Designing a nanobody against the Abo2 bromodomain

An arginine projects from a helix in the bromodomain of Abo2, a Schizosaccharomyces pombe ATPase, offering a positive charge and hydrogen-bond donors beside a partly nonpolar surface. This site is our target. All the structures and binding outcomes here are computed; none is measured.

The target sequence: KIKNKIQVKLSSILEMLRSRYKKFKKPIIDLNDIYIDESNERVVKGKSKDNFEYFLSGNTVTRKKDNACFKMMNFEEIERRLWSGRYCTPKEFLRDIKMIKQDAILSGDVNLKHKAKEMFAHAELNVDEL

The starting nanobody: QVQLVETGGGLVQAGGSLRLSCAASGNVSSFNVTGWYRQAPGKQRELVAAIISGGRTYYADSVQGRFTISRDNAKNAVYLQMNSLTPEDTAVYFCNAYLIPISPYLAIEDYWGQGTQVTVSS

Numbering runs sequentially along each chain, without an antibody scheme. Mutated positions are always the binder's, and the residues they touch are the target's.

The arginine is R20, met in the starting model by binder Y37, N96, Y98 and D110. The binder's CDR3 lies along the target helix around M16, while CDR2 faces another around L125. The starting design is our first running best.

We begin with G to S at position 54, R to K at 56 and N to H at 96. G54 grazes E129, R56 rests on L125 and pairs with D128, and N96 hydrogen-bonds to R20. Predicted binding drops sharply. No reliable pose emerges, so keeping a positive charge at 56 is not enough to carry this combination.

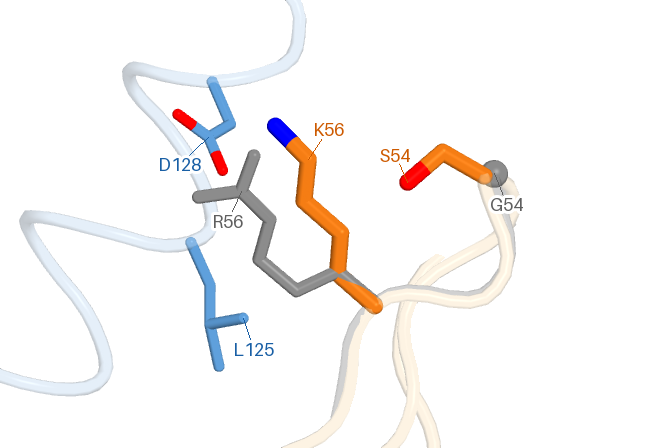
R to K at 56 and G to S at 54 are overlaid on the earlier pose near L125 and D128, with old side chains gray, new ones orange and target residues blue. Throughout, dashed lines are the polar contacts of just the one model drawn; the description keeps to bonds found in a majority of the models.

Next come S to A at position 53, Y to H at 98 and I to L at 100. S53 hydrogen-bonds to E129. Y98 lies against M16, R20 and H122 and hydrogen-bonds to H122 and N126, while I100 covers S12, I13 and M16. The complex is predicted to form far less readily. The binder shifts, putting H98 by K9 and S12, L100 on M16 and A53 near E15. Histidine may be too short to bridge the helices as tyrosine does.

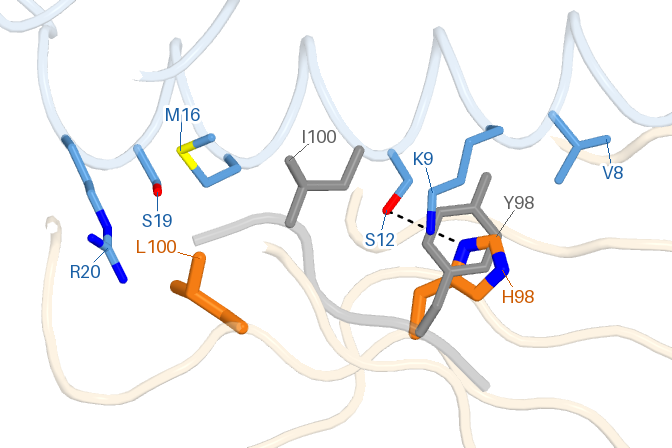
Y to H at 98 and I to L at 100 appear near S12 and M16, with the old binder overlaid on the new pose.

Another variant takes S to I at position 53, R to V at 56 and I to T at 100, residues that meet E129, D128 and the M16 patch respectively. Predicted binding comes out much weaker than for the running best. The model finds no convincing pose, plausibly because both acids lose polar partners while the patch loses nonpolar cover.

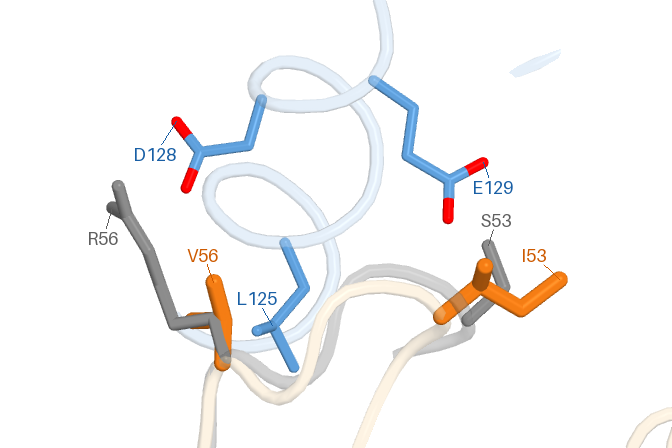
S to I at 53 and R to V at 56 are overlaid on the earlier pose near L125, D128 and E129.

Now we have R to G at position 56, Y to F at 58 and I to Y at 100. R56 pairs with D128, Y58 leans on A121, and I100 on M16 and its neighbours. Modelled binding falls steeply. The pose is uncertain; glycine cannot keep the salt bridge, and tyrosine may crowd the helix.

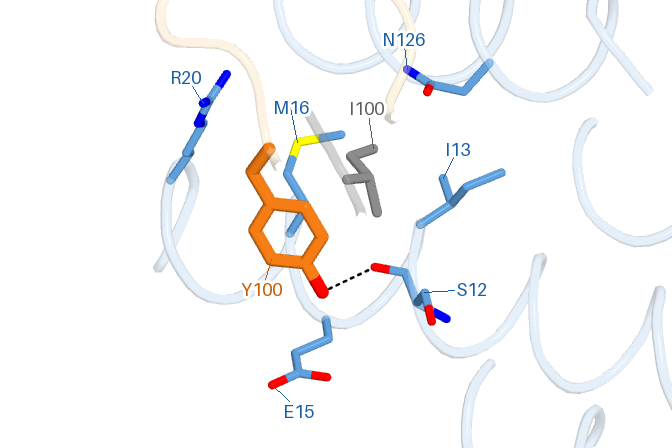
I to Y at 100 is shown with target S12, I13, M16 and N126.

The next mutations are Y to L at position 58, Y to K at 98 and I to P at 108. Y58 touches A121, Y98 spans the helices, and I108 sits on E15 and M16. The complex should form much less readily, by prediction. No dependable pose remains. Lysine would put positive charge beside R20, and proline could distort CDR3.

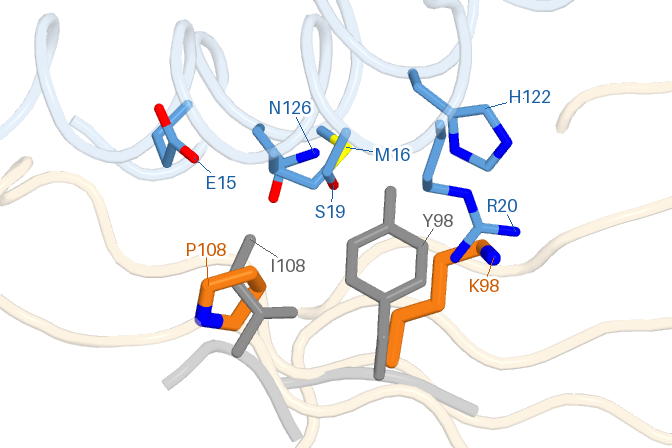
Y to K at 98 and I to P at 108 are overlaid on the earlier pose near M16, R20 and H122.

Then come I to R at position 52, Y to M at 58 and Y to S at 98. I52 rests on L125 and E129, Y58 on A121, and Y98 on M16, R20 and H122. Computed binding comes out far weaker. The binder has no settled placement, and serine would probably leave a gap where the ring sat.

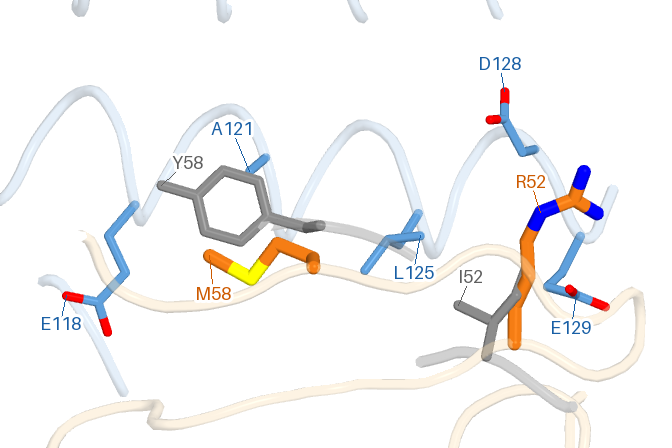
I to R at 52 and Y to M at 58 are shown with target A121, L125 and E129.

Within CDR3 we try Y to H at position 98, I to W at 100 and P to L at 101. Y98 and I100 share M16, and P101 brushes S12. Predicted binding drops heavily. Without a trustworthy pose, we can only suspect that changing ring size, bulk and backbone restraint together spoils the loop's fit.

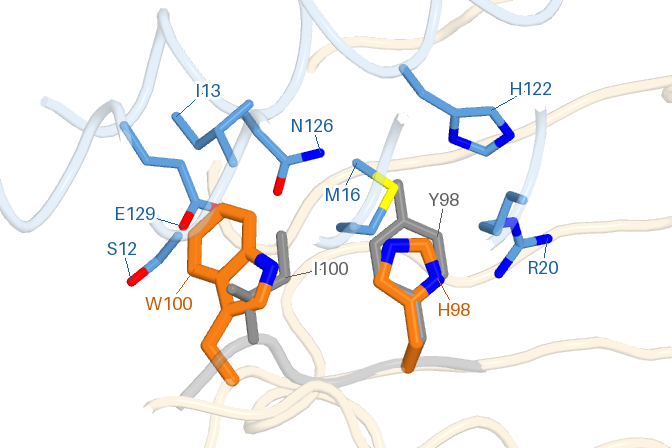
I to W at 100 and Y to H at 98 are overlaid on the earlier pose near M16, R20 and H122.

Y to H at position 98 also comes with N to T at 32, in CDR1, and I to V at 102. Unlike the central Y98, N32 only skims N126 and E129, and I102 skims V8 and S12. The complex is expected to form less readily. The binder moves, with H98 against V8, K9 and S12, T32 free and V102 near R20. Since the other residues were peripheral, the missing tyrosine is the likeliest cause.

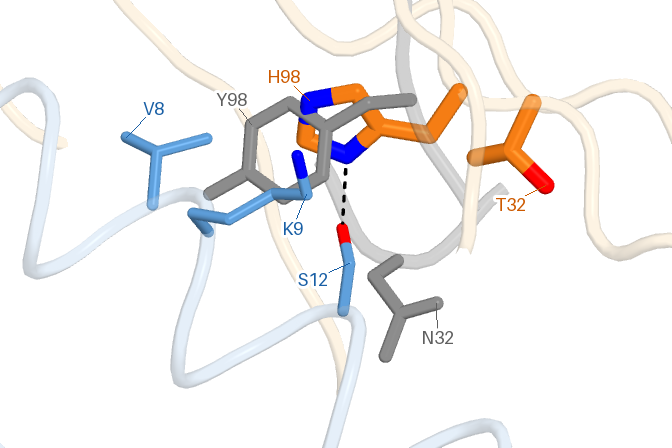
Y to H at 98 and N to T at 32 appear with V8, K9 and S12, the old binder overlaid on the new pose.

The following variant has I to T at position 52, Y to K at 58 and I to L at 108. I52 touches L125 and E129, Y58 touches A121, and I108 touches E15 and M16. Predicted binding comes out much stronger, and all three mutations enter the running best. T52 keeps its packing and hydrogen-bonds to E129, a bond S53 gives up. K58 lies along A121 and L125 and forms a salt bridge with E124, while L108 settles on M16 and R20. Binder R56 now pairs with E129 and hydrogen-bonds to the D128 backbone. Better matching of this acidic edge probably helps, though the credit is shared.

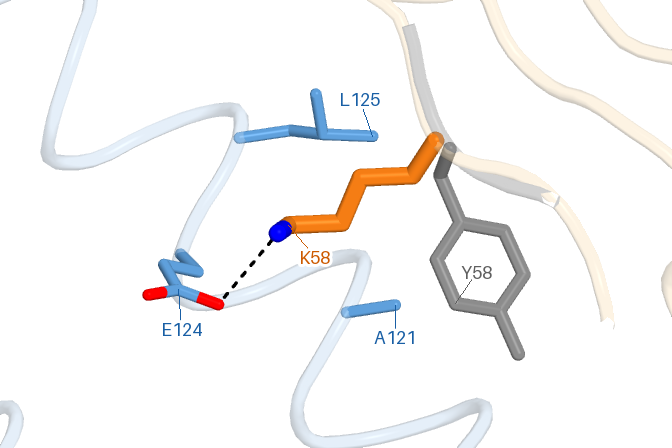
Y to K at 58 is shown with target A121, E124 and L125.

On this background come A to V at position 50, N to S at 96 and P to N at 104. A50 grazes L125, N96 bonds to R20, and P104 rests on S11. Predicted binding drops steeply. No clear pose survives; serine may fall short of R20, and losing proline may loosen CDR3.

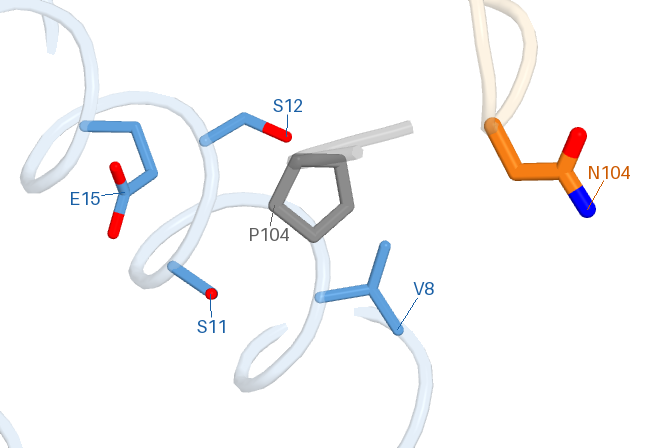
P to N at 104 is overlaid on the earlier pose near V8, S11, S12 and E15.

Next are S to N at position 53, S to I at 103 and L to G at 108. The serines lightly touch E129 and S12 respectively, and L108 covers M16 and R20. The modelled complex forms far less readily. Its pose is unresolved, perhaps because glycine uncovers the methionine and makes the loop more flexible.

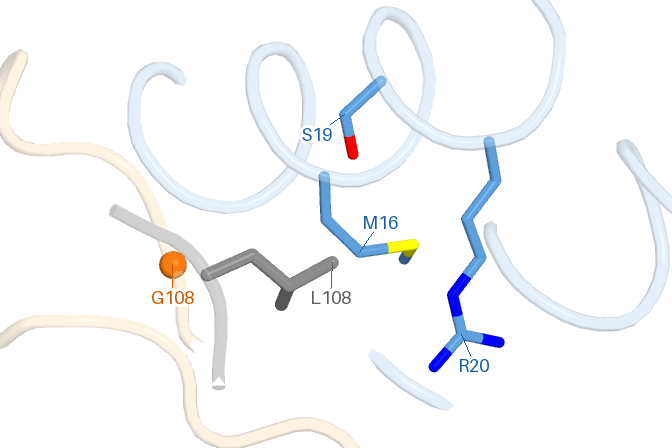
L to G at 108 is shown with target M16, S19 and R20.

Another combines A to P at position 50, Y to N at 98 and L to N at 108. A50 is close to L125, while Y98 and L108 both lie on M16 and R20. Computed binding comes out much weaker than for the running best. There is no firm pose. Small amides probably cover M16 poorly, and proline may disrupt the strand entering CDR2.

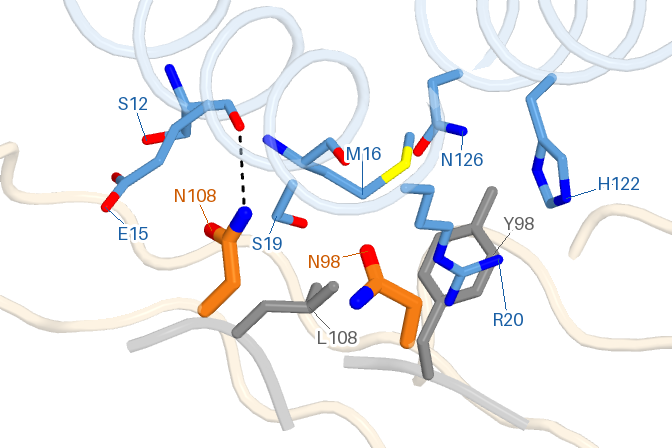
Y to N at 98 and L to N at 108 are shown with target M16, R20, H122 and N126.

We then take G to H at position 54, K to Y at 58 and L to G at 108. G54 skims E129, K58 pairs with E124, and L108 rests on M16 and R20. Predicted binding falls a long way. Y58 keeps only A121, G108 just brushes S12, and H54 grazes D128 and E129. T52 and R56 also lose their polar links to E129. CDR1 gains packing, apparently too little to offset losses on both helices.

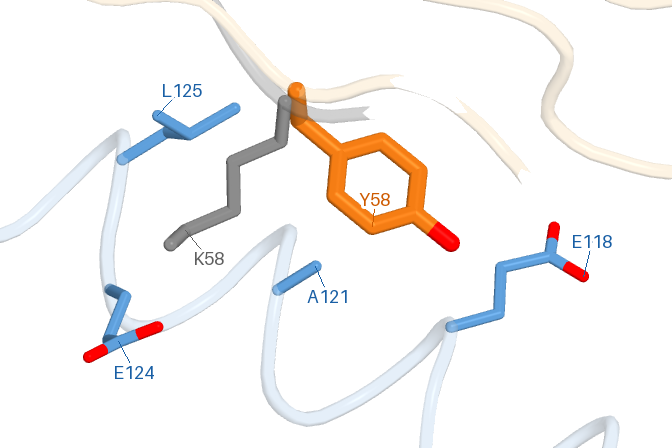
K to Y at 58 is shown with target A121, E124 and L125.

Now come T to K at position 52, P to Q at 101 and P to L at 104. T52 hydrogen-bonds to E129, as the P101 backbone does to S12, and P104 touches S11. The complex is predicted to form much less readily. K52 makes a salt bridge with E129, but R56 switches back to D128, Q101 loses the hydrogen bond, and L104 has no lasting contact. The new bridge seems merely to replace an existing one, while CDR3 may miss its prolines.

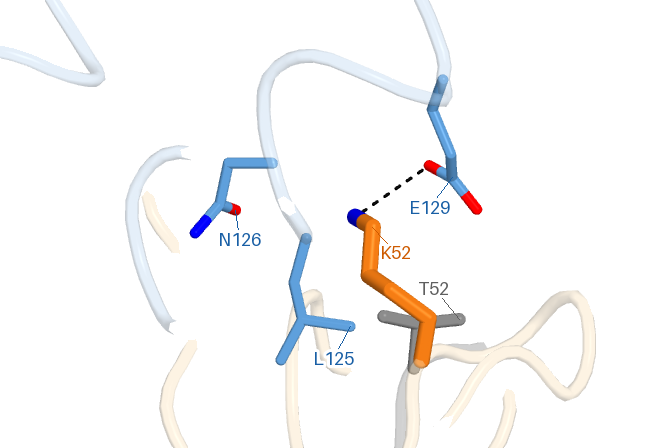
T to K at 52 is shown with target L125, N126 and E129.

The next variant has N to T at position 32, T to E at 52 and Y to E at 98. N32 skims N126, T52 bonds to E129, and Y98 bridges the helices. Predicted binding comes out weaker. The binder relocates: E52 pairs with K113, E98 with K113 and K117, and T32 stays free. Repulsion between E52 and E129, along with the lost ring, could explain the move.

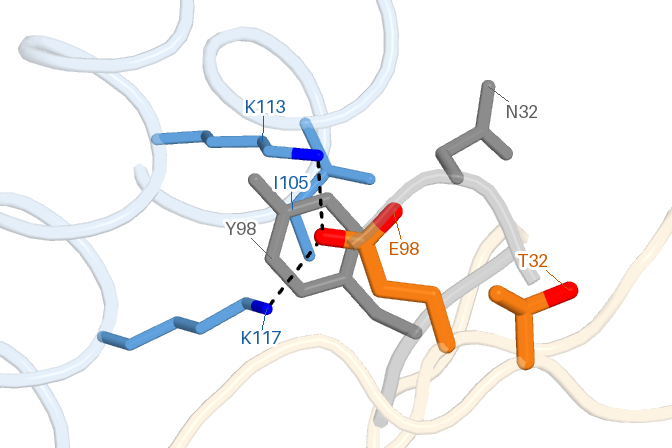
Y to E at 98 and N to T at 32 appear with I105, K113 and K117, the old binder overlaid on the new pose.

Then we have G to R at position 54, R to Y at 56 and Y to R at 98. G54 grazes E129, R56 holds D128 and E129, and Y98 lies against R20. Modelled binding drops sharply. In a different pose, R54 pairs with E79 but sits near the like-charged R18, Y56 meets E79 and W83, and R98 touches S12. Removing anchors at both parts of the site probably frees the binder to move.

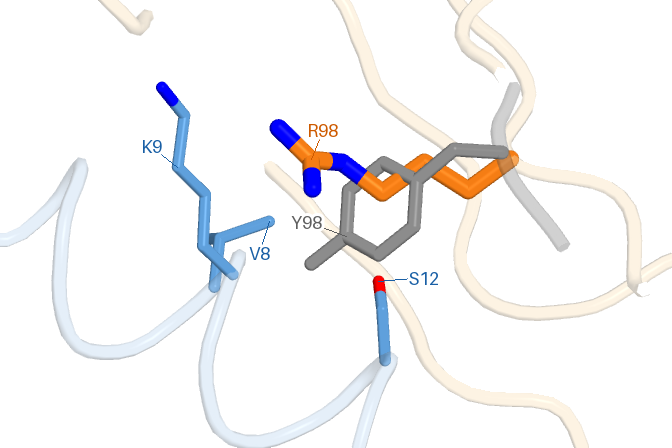
Y to R at 98 appears with V8, K9 and S12, the old binder overlaid on the new pose.

Another set is T to M at position 34, T to S at 52 and E to Q at 109. Only T52 has steady contacts, with L125 and E129. The complex is predicted to form more readily, and these mutations carry forward. S52 preserves the packing and hydrogen bond, the G54 backbone now also bonds to E129, and binder V33 regains L125, though I100 leaves I13. The smaller serine may let CDR2 settle closer. M34 and Q109 make no stable target contact, so any contribution from them is unexplained by the interface.

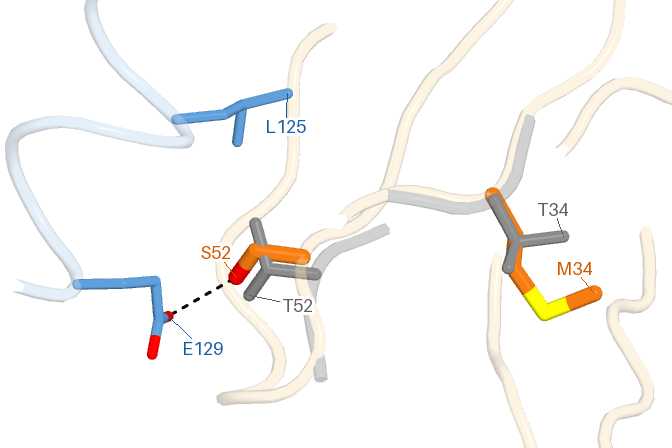
T to S at 52 and T to M at 34 are shown with target L125 and E129.

This last variant is the overall best, with a confidently modelled interface and far stronger predicted binding than the start. It carries M34, S52, K58, L108 and Q109.

The final sequence: QVQLVETGGGLVQAGGSLRLSCAASGNVSSFNVMGWYRQAPGKQRELVAAISSGGRTKYADSVQGRFTISRDNAKNAVYLQMNSLTPEDTAVYFCNAYLIPISPYLALQDYWGQGTQVTVSS

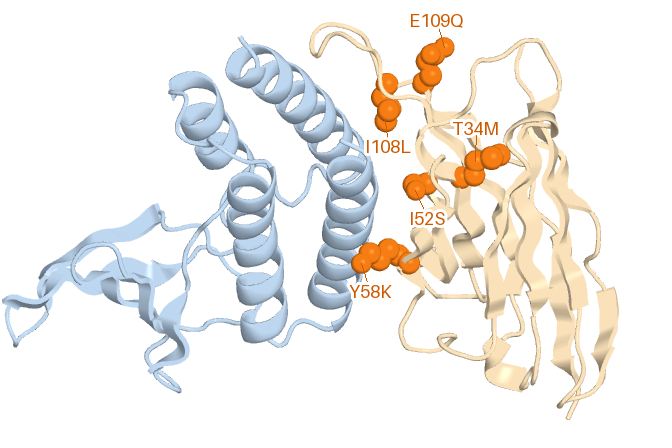
The final complex has the target in pale blue and the binder in pale orange, with side chains that differ from the start as orange spheres.

Because mutations always come in groups, the preferences are inferences. The predictions favor tyrosine at binder position 98, bridging the helices and hydrogen-bonding to target H122 and N126; every variant replacing it loses or changes the pose. They favor medium aliphatic side chains at 100 and 108 over target M16, and binder Y37, N96 and D110 as polar partners for target R20. Along the acidic edge, they favor a small hydroxyl at 52 and glycine at 54 for target E129, arginine at 56 for D128 and E129, and lysine at 58 to cross L125 and reach E124. They weigh against charged residues at 52 or 98, stripping the side chain from 108, and replacing the prolines at 101 and 104.